The target is a bacterial site-specific integrase with the sequence: MASFIPYDKGYRAQVFVRGRRKSASFRTLREAKAWAASMERELGEPEPSRRTVSDLLKRYAEEVSAKKKGARPERLRIAATLRDFPDLAAMRLADVRAPDIAAWRDARARQVKASSVQRDMNWMRNAFTIGRLEWRWIDHNPFEGVRGPGATFSRDRRISPAEVKAMCRALHYRTGQAPETKVQEVALIFLIALRTAMRAGEILSLGRDTIDLQRRVARVPHKMQYLTGRPREIPLLPKAVRLLRIVSDRKQCFTITSASLDALWRKARDRLQIADLHFHDSRAEALTRLSRRVDVLTLAKISGHADIRQLMTYYRETAQDIAARLSTGIKSSPASSADPAKACASSPVRPAPGRGSPLETRL

The starting design is an 85-residue minibinder with the sequence: MDDFDLEEFYFSFYNSLIYEKGIDINSERSPDLWDLGIDYDLDNPEDAEEFSEEFEEFIEKFPDFLETPEAQEYIEEFREYRRRR

Predicted structure:
Amino acid sequence: MASFIPYDKGYRAQVFVRGRRKSASFRTLREAKAWAASMERELGEPEPSRRTVSDLLKRYAEEVSAKKKGARPERLRIAATLRDFPDLAAMRLADVRAPDIAAWRDARARQVKASSVQRDMNWMRNAFTIGRLEWRWIDHNPFEGVRGPGATFSRDRRISPAEVKAMCRALHYRTGQAPETKVQEVALIFLIALRTAMRAGEILSLGRDTIDLQRRVARVPHKMQYLTGRPREIPLLPKAVRLLRIVSDRKQCFTITSASLDALWRKARDRLQIADLHFHDSRAEALTRLSRRVDVLTLAKISGHADIRQLMTYYRETAQDIAARLSTGIKSSPASSADPAKACASSPVRPAPGRGSPLETRL
Amino acid sequence: MDDFDLEEFYFSFYNSLIYEKGIDINSERSPDLWDLGIDYDLDNPEDAEEFSEEFEEFIEKFPDFLETPEAQEYIEEFREYRRRR
């Protein structure tokens, strides 16, 4: 409903729509009527464009995140984002553009690792996708053209314990079980990769004749084997030994082919709706974890890298950090009494694989 | 509380620490929180009790980065679960 009130030098237009009032003054009645018609159209619609990023994320947390296994960390992350980025949270959805998302990504990247930023971007992207496609609160995609954190060639995909257990359950495998199906073999192969950093093809080559649990080594094919006459030996930490004991008495530990492994992996991952998890990410996770227990030369032997430069990202210390470490660790007698190979010796604190306790062995 | 799922609790807590904080909780001098979630079958009551003892030890050793309201909420839920057992 619109009204037009004449006064000395013009007209005052007033509009009432859905309990909202707007008014303006104009020199001519034509201008007043044009403004009133435009304003009636604008105010007469439900206003999806007036909803904020906060409104979007709160609804997403309640209706989408709450339905996921492991939903609490995502909901807490959303709450922290609304608290820590109040300017973004207050933005109207209609006004959010790629630069606003990129600024948020970059601010977050100064606080946490790229993998954590990517996880934040994943739920934020999904919230905007649902808000656009299902809720119709926004009609554009503010993530279009926004690159992920760490637009580098190196992949930094960490694997959570929840993802490990979810994959094992989807593959019908319980911790410590001897695999009886090819699907269960995929699960155990994945667990071995996580503890050894071995490639899938190397694990598939394992058998009773290539595993020596007494010496804690596994022998795998090496492309330079024709020059040395010997396969590459991979040292096995206690948790790797525990996993391999499950199958080490078999002539071939695994019967599955590489093609079947890849197909069954993708099927289980897709059923779980786990984004961006490749089987080879198990090797990167293993390397990340092993780099905290062994030096770069040892890690190169475990991983089969001829060039350690690819591993240096795991061993970033400044000269100042090195000087501090060397100053505090100058006592010589403990190093002279310790054998690194002996320090890897297993002591079964638990009788079966998957019965965790602190490992008795340190590197 | 009556339907407390120890495994769901652990994964939620782990993701909160790593995801939000980017904390390297795998020091040589403390329980490996990542390993705790993988090495136990939490459907097995004996494993659940051993997990609970090691998890309490972890909480006691790392109070500083557990002082956030979010972490304290998790810790209180866990301790309520322990008290009912």
């Amino acid at each position: 409903m619109a009204s037009f009130i004449p006064y000395d030098k013009g007209y005052r237009a007033q509009v009432f729509v859905r309990g909202r009032r707007k008014s303006a003054s104009f020199r001519t009645l034509r201008e007043a009527k044009a403004w009133a018609a435009s304003m009636e159209r604008e105010l007469g619609e439900p206003e999806p464009s007036r909803r904020t990023v906060s409104d979007l994320l709160k609804r997403y947390a309640e209706e989408v995140s709450a339905k996921k296994k492991g939903a609490r960390p995502e909901r807490l992350r959303i709450a922290a984002t609304l608290r820590d980025f109040p300017d973004l949270a207050a933005m109207r959805l209609a006004d959010v553009r790629a630069p606003d998302i990129a600024a948020w990504r970059d601010a977050r990247a100064r606080q946490v690792k790229a993998s954590s930023v990517q996880r934040d971007m994943n739920w934020m992207r999904n919230a905007f996708t649902i808000g656009r496609l299902e809720w119709r609160w926004i009609d554009h995609n503010p993530f279009e053209g926004v690159r992920g954190p760490g637009a580098t060639f190196s992949r930094d995909r960490r694997i959570s314990p929840a993802e490990v257990k979810a994959m094992c359950r989807a593959l019908h495998y319980r911790t410590g079980q001897a695999p009886e199906t090819k699907v269960q073999e995929v699960a155990l192969i994945f667990l071995i990769a996580l503890r050894t950093a071995m490639r899938a093809g190397e694990i598939l080559s394992l058998g009773r004749d290539t595993i020596d649990l007494q010496r804690r080594v596994a022998r795998v094919p090496h492309k330079m084997q024709y020059l040395t006459g010997r396969p590459r030996e991979i040292p096995l930490l206690p948790k790797a030994v525990r996993l391999l004991r499950i199958v080490s008495d078999r002539k071939q530990c695994f019967t599955i082919t590489s093609a079947s492994l890849d197909a069954l992996w993708r099927k289980a991952r897709d059923r779980l709706q786990i984004a961006d998890l490749h089987f080879h990410d198990s090797r990167a996770e293993a390397l990340t974890r092993l780099s905290r227990r062994v030096d770069v030369l040892t890690l190169a032997k475990i991983s089969g890298h001829a060039d350690i430069r690819q591993l240096m990202t795991y061993y970033r210390e400044t000269a100042q950090d090195i000087a501090a470490r060397l100053s505090t660790g100058i006592k010589s007698s403990p190093a002279s009494s310790a054998d690194p190979a002996k320090a890897c010796a297993s002591s079964p604190v638990r009788p079966a694989p998957g019965r965790g306790s602190p490992l008795e062995t340190r590197l | 509380m009556d339907d407390f799922d120890l495994e769901e609790f652990y994964f939620s807590f782990y993701n909160s620490l790593i995801y939000e904080k980017g904390i390297d909780i795998n020091s040589e001098r403390s329980p490996d929180l990542w390993d705790l979630g993988i090495d136990y079958d939490l459907d097995n009551p004996e494993d659940a009790e051993e997990f609970s003892e090691e998890f309490e030890e972890f909480i006691e050793k790392f109070p500083d980065f557990l002082e956030t309201p979010e972490a304290q909420e998790y810790i209180e839920e866990f301790r309520e679960y322990r008290r009912r057992r």

The site is largely helical and rich in basic residues. Binder helices 1 and 5 lie against target R72, P73, L76 and R77, while helices 1 and 2 surround a nonpolar patch at target P161, A162 and V164. Helix 2 also faces target R195, K239 and R289. All structures and binding effects described here come from computation, and none has been measured. Each candidate is compared with the parent sequence, the best design up to that point.

## Candidate 1: Y10K+Y74K

With Y10K+Y74K, the modelled interaction gets weaker. In the parent sequence, Y10 in helix 1 rests on target P161, and Y74 in helix 5 lies against target R72 and L76. The candidate cannot be placed reliably on the target. Trading aromatic rings for positive charges probably suits this basic surface poorly, though the two mutations cannot be judged separately.

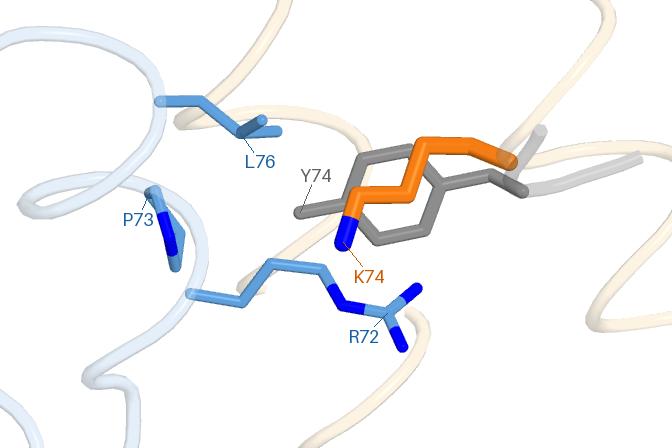
Y74K is overlaid on the parent pose near target R72, P73 and L76, with the old side chain gray, the new one orange and target residues blue. The close-ups each come from a single predicted structure, whose polar contacts are dashed; the text counts only contacts that most of the models share.

## Candidate 2: D32R

D32R is predicted to destabilize the complex. Binder D32, in helix 2, forms a salt bridge with target R289. No dependable pose emerges for the arginine, but reversing the charge plausibly turns an attraction into a repulsion.

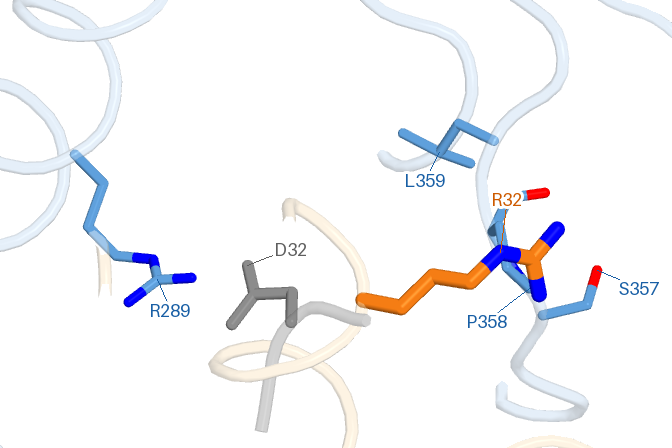
D32R is overlaid on the parent pose near target R289, S357, P358 and L359.

## Candidate 3: E7D

E7D leaves the modelled interaction essentially unchanged and is not kept. Either acid at this helix 1 position pairs with target R169, suggesting that the shorter side chain suffices. As the pose shifts, binder I38 gains contact with target R195 but loses its backbone hydrogen bond to K165, and binder D24 stops packing against target R292.

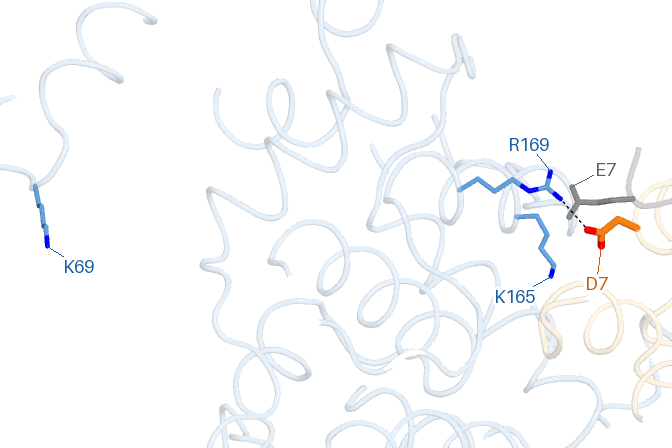
E7D is shown with target K69, K165 and R169.

## Candidate 4: D35Q

The D35Q candidate is expected to be a weaker binder. From helix 2, binder D35 forms salt bridges with target R195, K239 and R289. Glutamine's contacts are uncertain, but a neutral amide probably gives up that attraction with little in return.

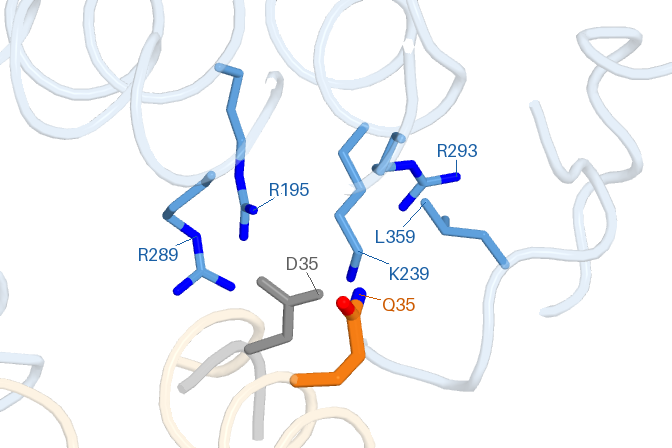
D35Q is overlaid on the parent pose among target R195, K239, R289 and R293.

## Candidate 5: Y14M

With Y14M, the modelled interface deteriorates. Binder Y14, in helix 1, lies against target P161, whereas the methionine's placement is unreliable. Aromatic rings stack well on proline, and a flexible chain may be a poor substitute for that flat face.

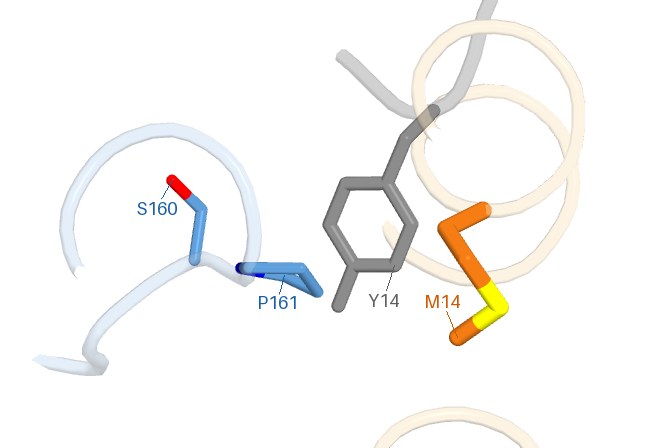
Y14M is shown beside target S160 and P161.

## Candidate 6: I38H+D41W

I38H+D41W weakens the modelled interaction. Binder I38, in helix 2, nestles against target P161 and V164 and makes a backbone hydrogen bond to K165. Binder loop residue D41 only grazes target R174. Putting a polar histidine on the nonpolar patch is a plausible cause, but the candidate has no trustworthy pose, and the tryptophan may also contribute.

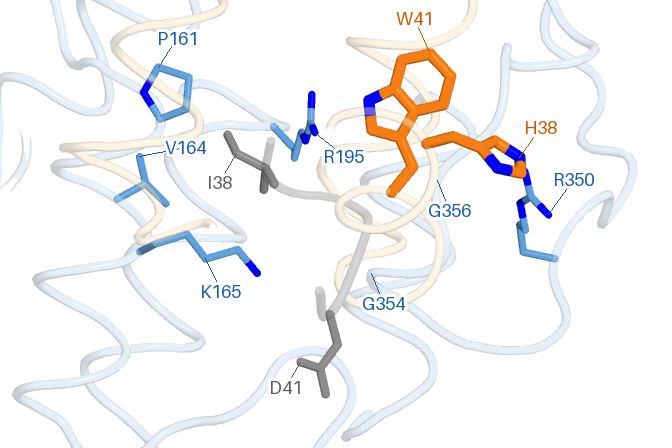
I38H+D41W is overlaid on the parent pose near target P161, V164, K165 and R195.

## Candidate 7: D35N

D35N is predicted to make the complex less stable. Asparagine nearly matches aspartate in shape but cannot form its salt bridges with target R195, K239 and R289. Although the new contacts are unresolved, the two amide results suggest that the cost comes from uncompensated loss of charge.

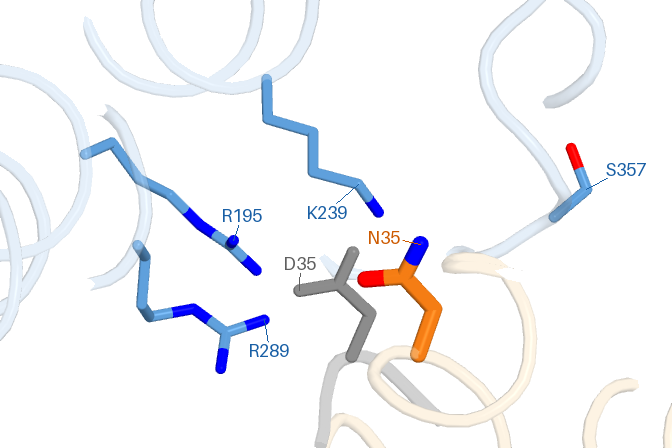
D35N is overlaid on the parent pose near target R195, K239 and R289.

## Candidate 8: N15D

With N15D, the modelled interaction gets stronger. Binder N15, in helix 1, only brushes target P73, S160 and A162. In a shifted pose, D15 settles against target P73 and forms a salt bridge with R119. The gain probably comes from adding a complementary charge without adding bulk. N15D enters the parent sequence.

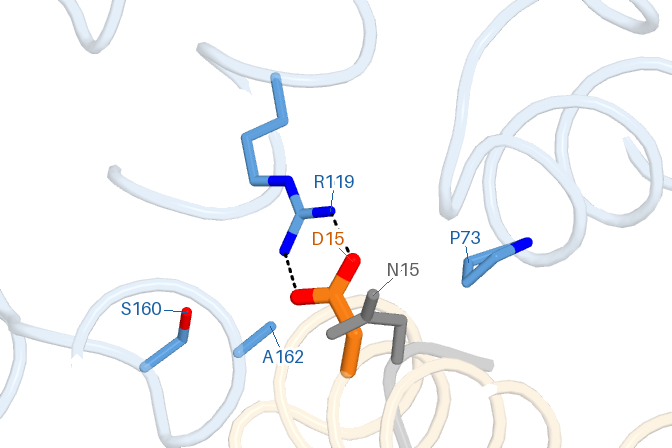
N15D is shown with target P73, R119, S160 and A162.

## Candidate 9: I38F

I38F is expected to give a much weaker binder. The parent isoleucine fits against target P161 and V164, while the candidate has no well-defined binding mode. Phenylalanine is also hydrophobic, so its greater size or different shape is the likely problem.

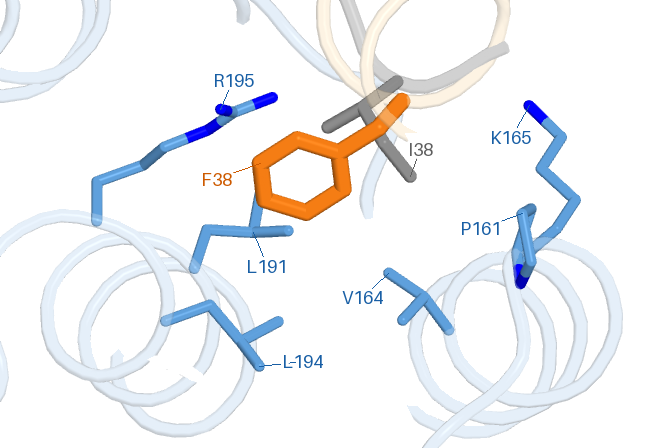
I38F is shown among target P161, V164, K165, L191, L194 and R195.

## Candidate 10: F11Y+S16R

With F11Y+S16R, the modelled interface deteriorates sharply. In helix 1, binder F11 covers target P161, A162 and K165, and binder S16 touches target P73. Neither replacement can be located with confidence. Tyrosine may bury an unpaired hydroxyl, arginine may be repelled by target R72 and R77, or both effects may apply.

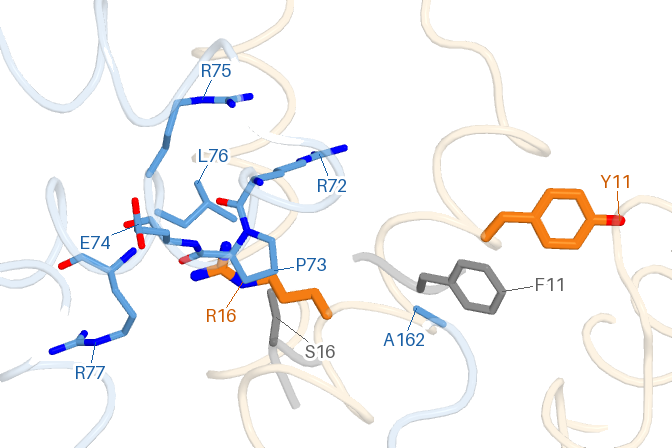
F11Y+S16R is overlaid on the parent pose near target R72, P73, L76, R77 and A162.

## Candidate 11: D32Q+E73Y

D32Q+E73Y is predicted to destabilize the complex. In the current parent sequence, D32 makes only glancing contact with target R289, as does E73 in helix 5 with target R72 and L76. These marginal contacts and an uncertain new pose explain little, although removing two acids may reduce long-range attraction to the site.

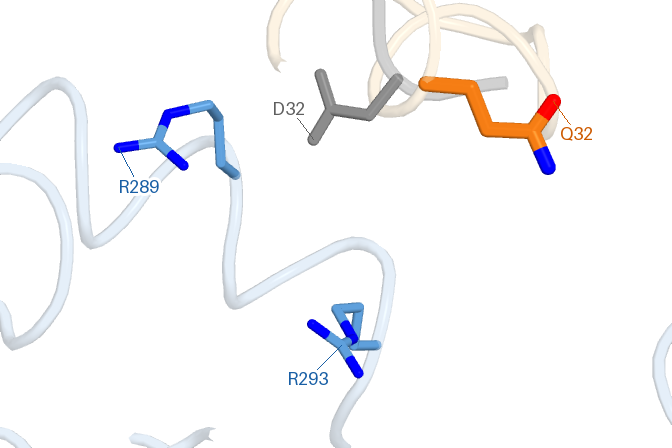
D32Q is shown with target R289 and R293.

## Candidate 12: F11E

F11E makes the modelled interaction far weaker. It removes the ring that covers target P161, A162 and K165, and no reliable pose results. Even beside a lysine, a negative charge apparently cannot replace this nonpolar packing.

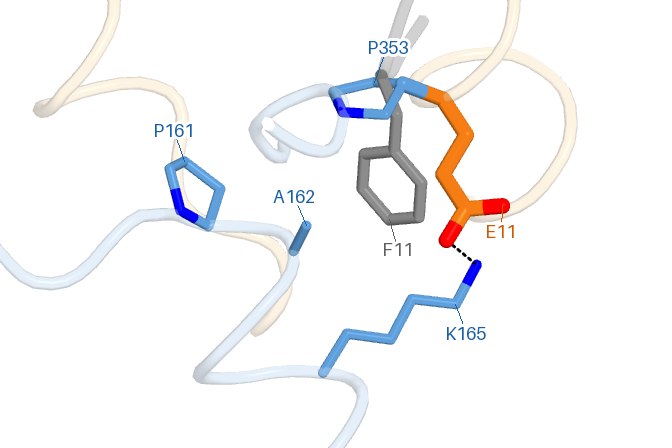
F11E is shown with target P161, A162, K165 and P353.

## Candidate 13: D24F

D24F is predicted to destabilize the complex severely. Binder loop residue D24 has no persistent target contact in the current parent sequence, and the candidate's placement is uncertain, so contacts do not explain the result. Lost negative charge or an altered loop shape may be responsible.

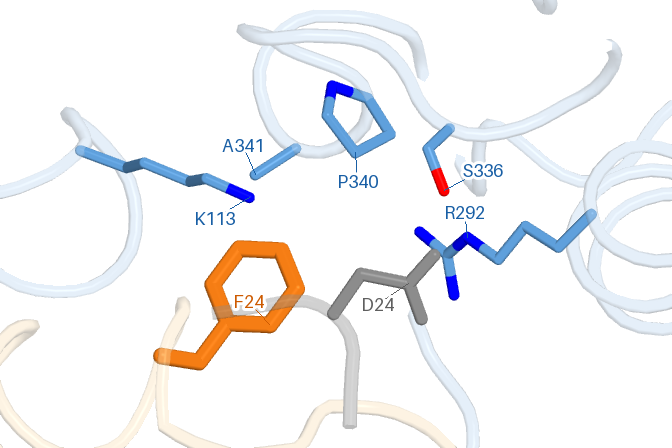
D24F is overlaid on the parent pose near target K113, R292 and P340.

## Candidate 14: S16F

The S16F candidate is expected to be a stronger binder. Serine at this helix 1 position touches target P73, while phenylalanine reaches both P73 and L76. The pose shifts, and binder E73 gains a salt bridge with target R72. Broader coverage of the proline and leucine surface probably contributes. S16F joins N15D in the parent sequence.

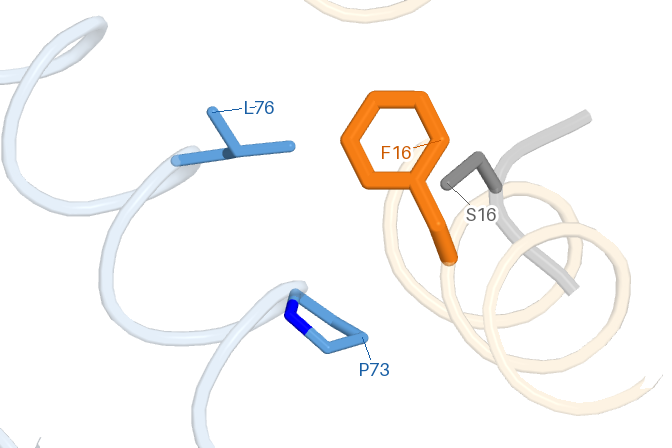
S16F is shown beside target P73 and L76.

## Candidate 15: P31S+E57N

With P31S+E57N, the modelled interface improves greatly. Binder P31, in helix 2, has no lasting target contact, whereas S31 hydrogen-bonds to target R289. Binder position 57, in helix 3, makes no stable contact before or after.

The pose also shifts. Binder E7 changes its salt bridge from target R169 to K69, and binder E8 packs against target G70 and hydrogen-bonds to its backbone. Binder Y19 loses contacts with target R77 and D120. The serine's new bond offers one explanation, but neither mutation is tested alone. Both are carried forward.

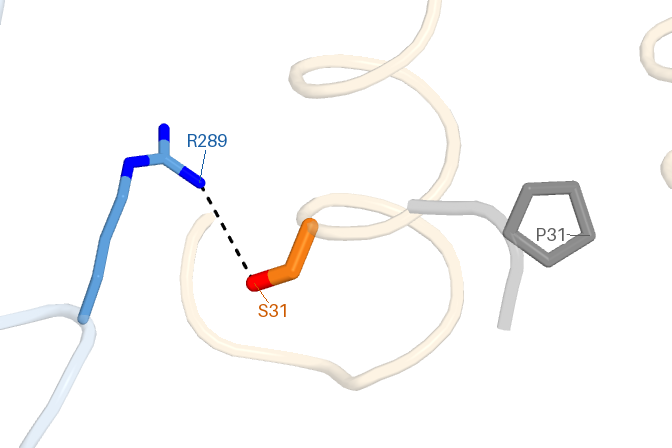
P31S is shown near target R289, with the previous binder overlaid on the new pose.

## Candidate 16: E20D+D35Y

E20D+D35Y leaves the predicted stability of the complex about the same and is not adopted. In helix 1, binder E20 pairs with target R77 and R108, while the shorter D20 keeps only R77. Binder D35 at this stage forms salt bridges with target R195 and R293 and touches K239. Y35 instead lies against target L194, R195 and R289 and hydrogen-bonds to the L194 backbone.

In the shifted pose, binder E7 regains target R169, and binder I25 and S31 add contacts with target R289. Binder E8 loses contacts along target G70 to R72. Tyrosine's packing may make up for the lost charge in a way the amides do not, though the two mutations could also offset each other.

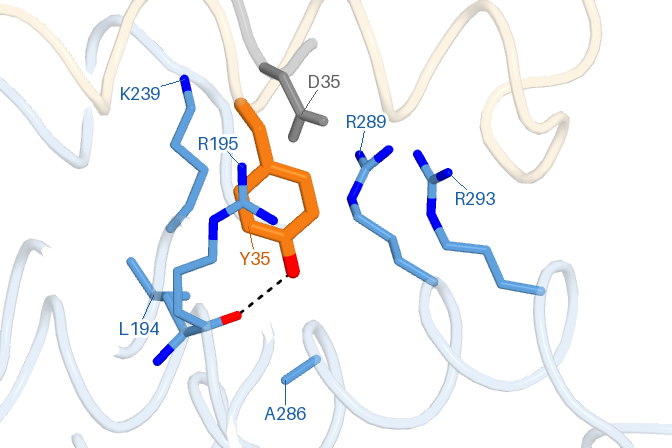
D35Y is shown among target L194, R195, K239, R289 and R293.

## Final design and target preferences

The best design carries N15D+S16F+P31S+E57N. Its interface is modelled with confidence, and it is expected to be a much stronger binder than the starting design.

Its sequence is: MDDFDLEEFYFSFYDFLIYEKGIDINSERSSDLWDLGIDYDLDNPEDAEEFSEEFENFIEKFPDFLETPEAQEYIEEFREYRRRR

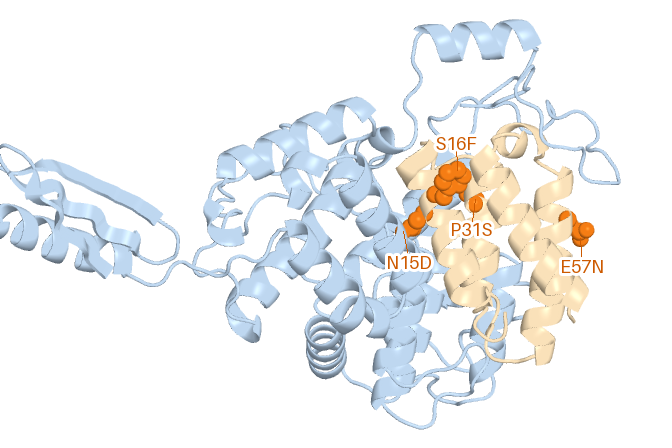
The final complex is shown with the target pale blue, the binder pale orange and the side chains that differ from the start as orange spheres.

The predictions favor a nonpolar center surrounded by acidic side chains. Binder Y10, F11, Y14 and W34 supply aromatic rings around target P161, alongside a compact, branched I38. Phenylalanine at binder position 16 is preferred to serine near target P73 and L76, although its packing is not among the main contacts of the final pose. A small hydrogen-bonding residue at binder position 31 is favored, at least together with N57.

Around that center, binder D15 pairs with target R119, E20 with target R77 and R108, and D35 and D39 with the target cluster of R195, K239 and R293. Binder position 7 accepts either acid, and position 35 tolerates tyrosine when accompanied by E20D. On the binder, the predictions argue against adding positive charge near the site, placing neutral amides at 35, replacing the aromatic rings at 11 or 14, and introducing phenylalanine at 24 or 38.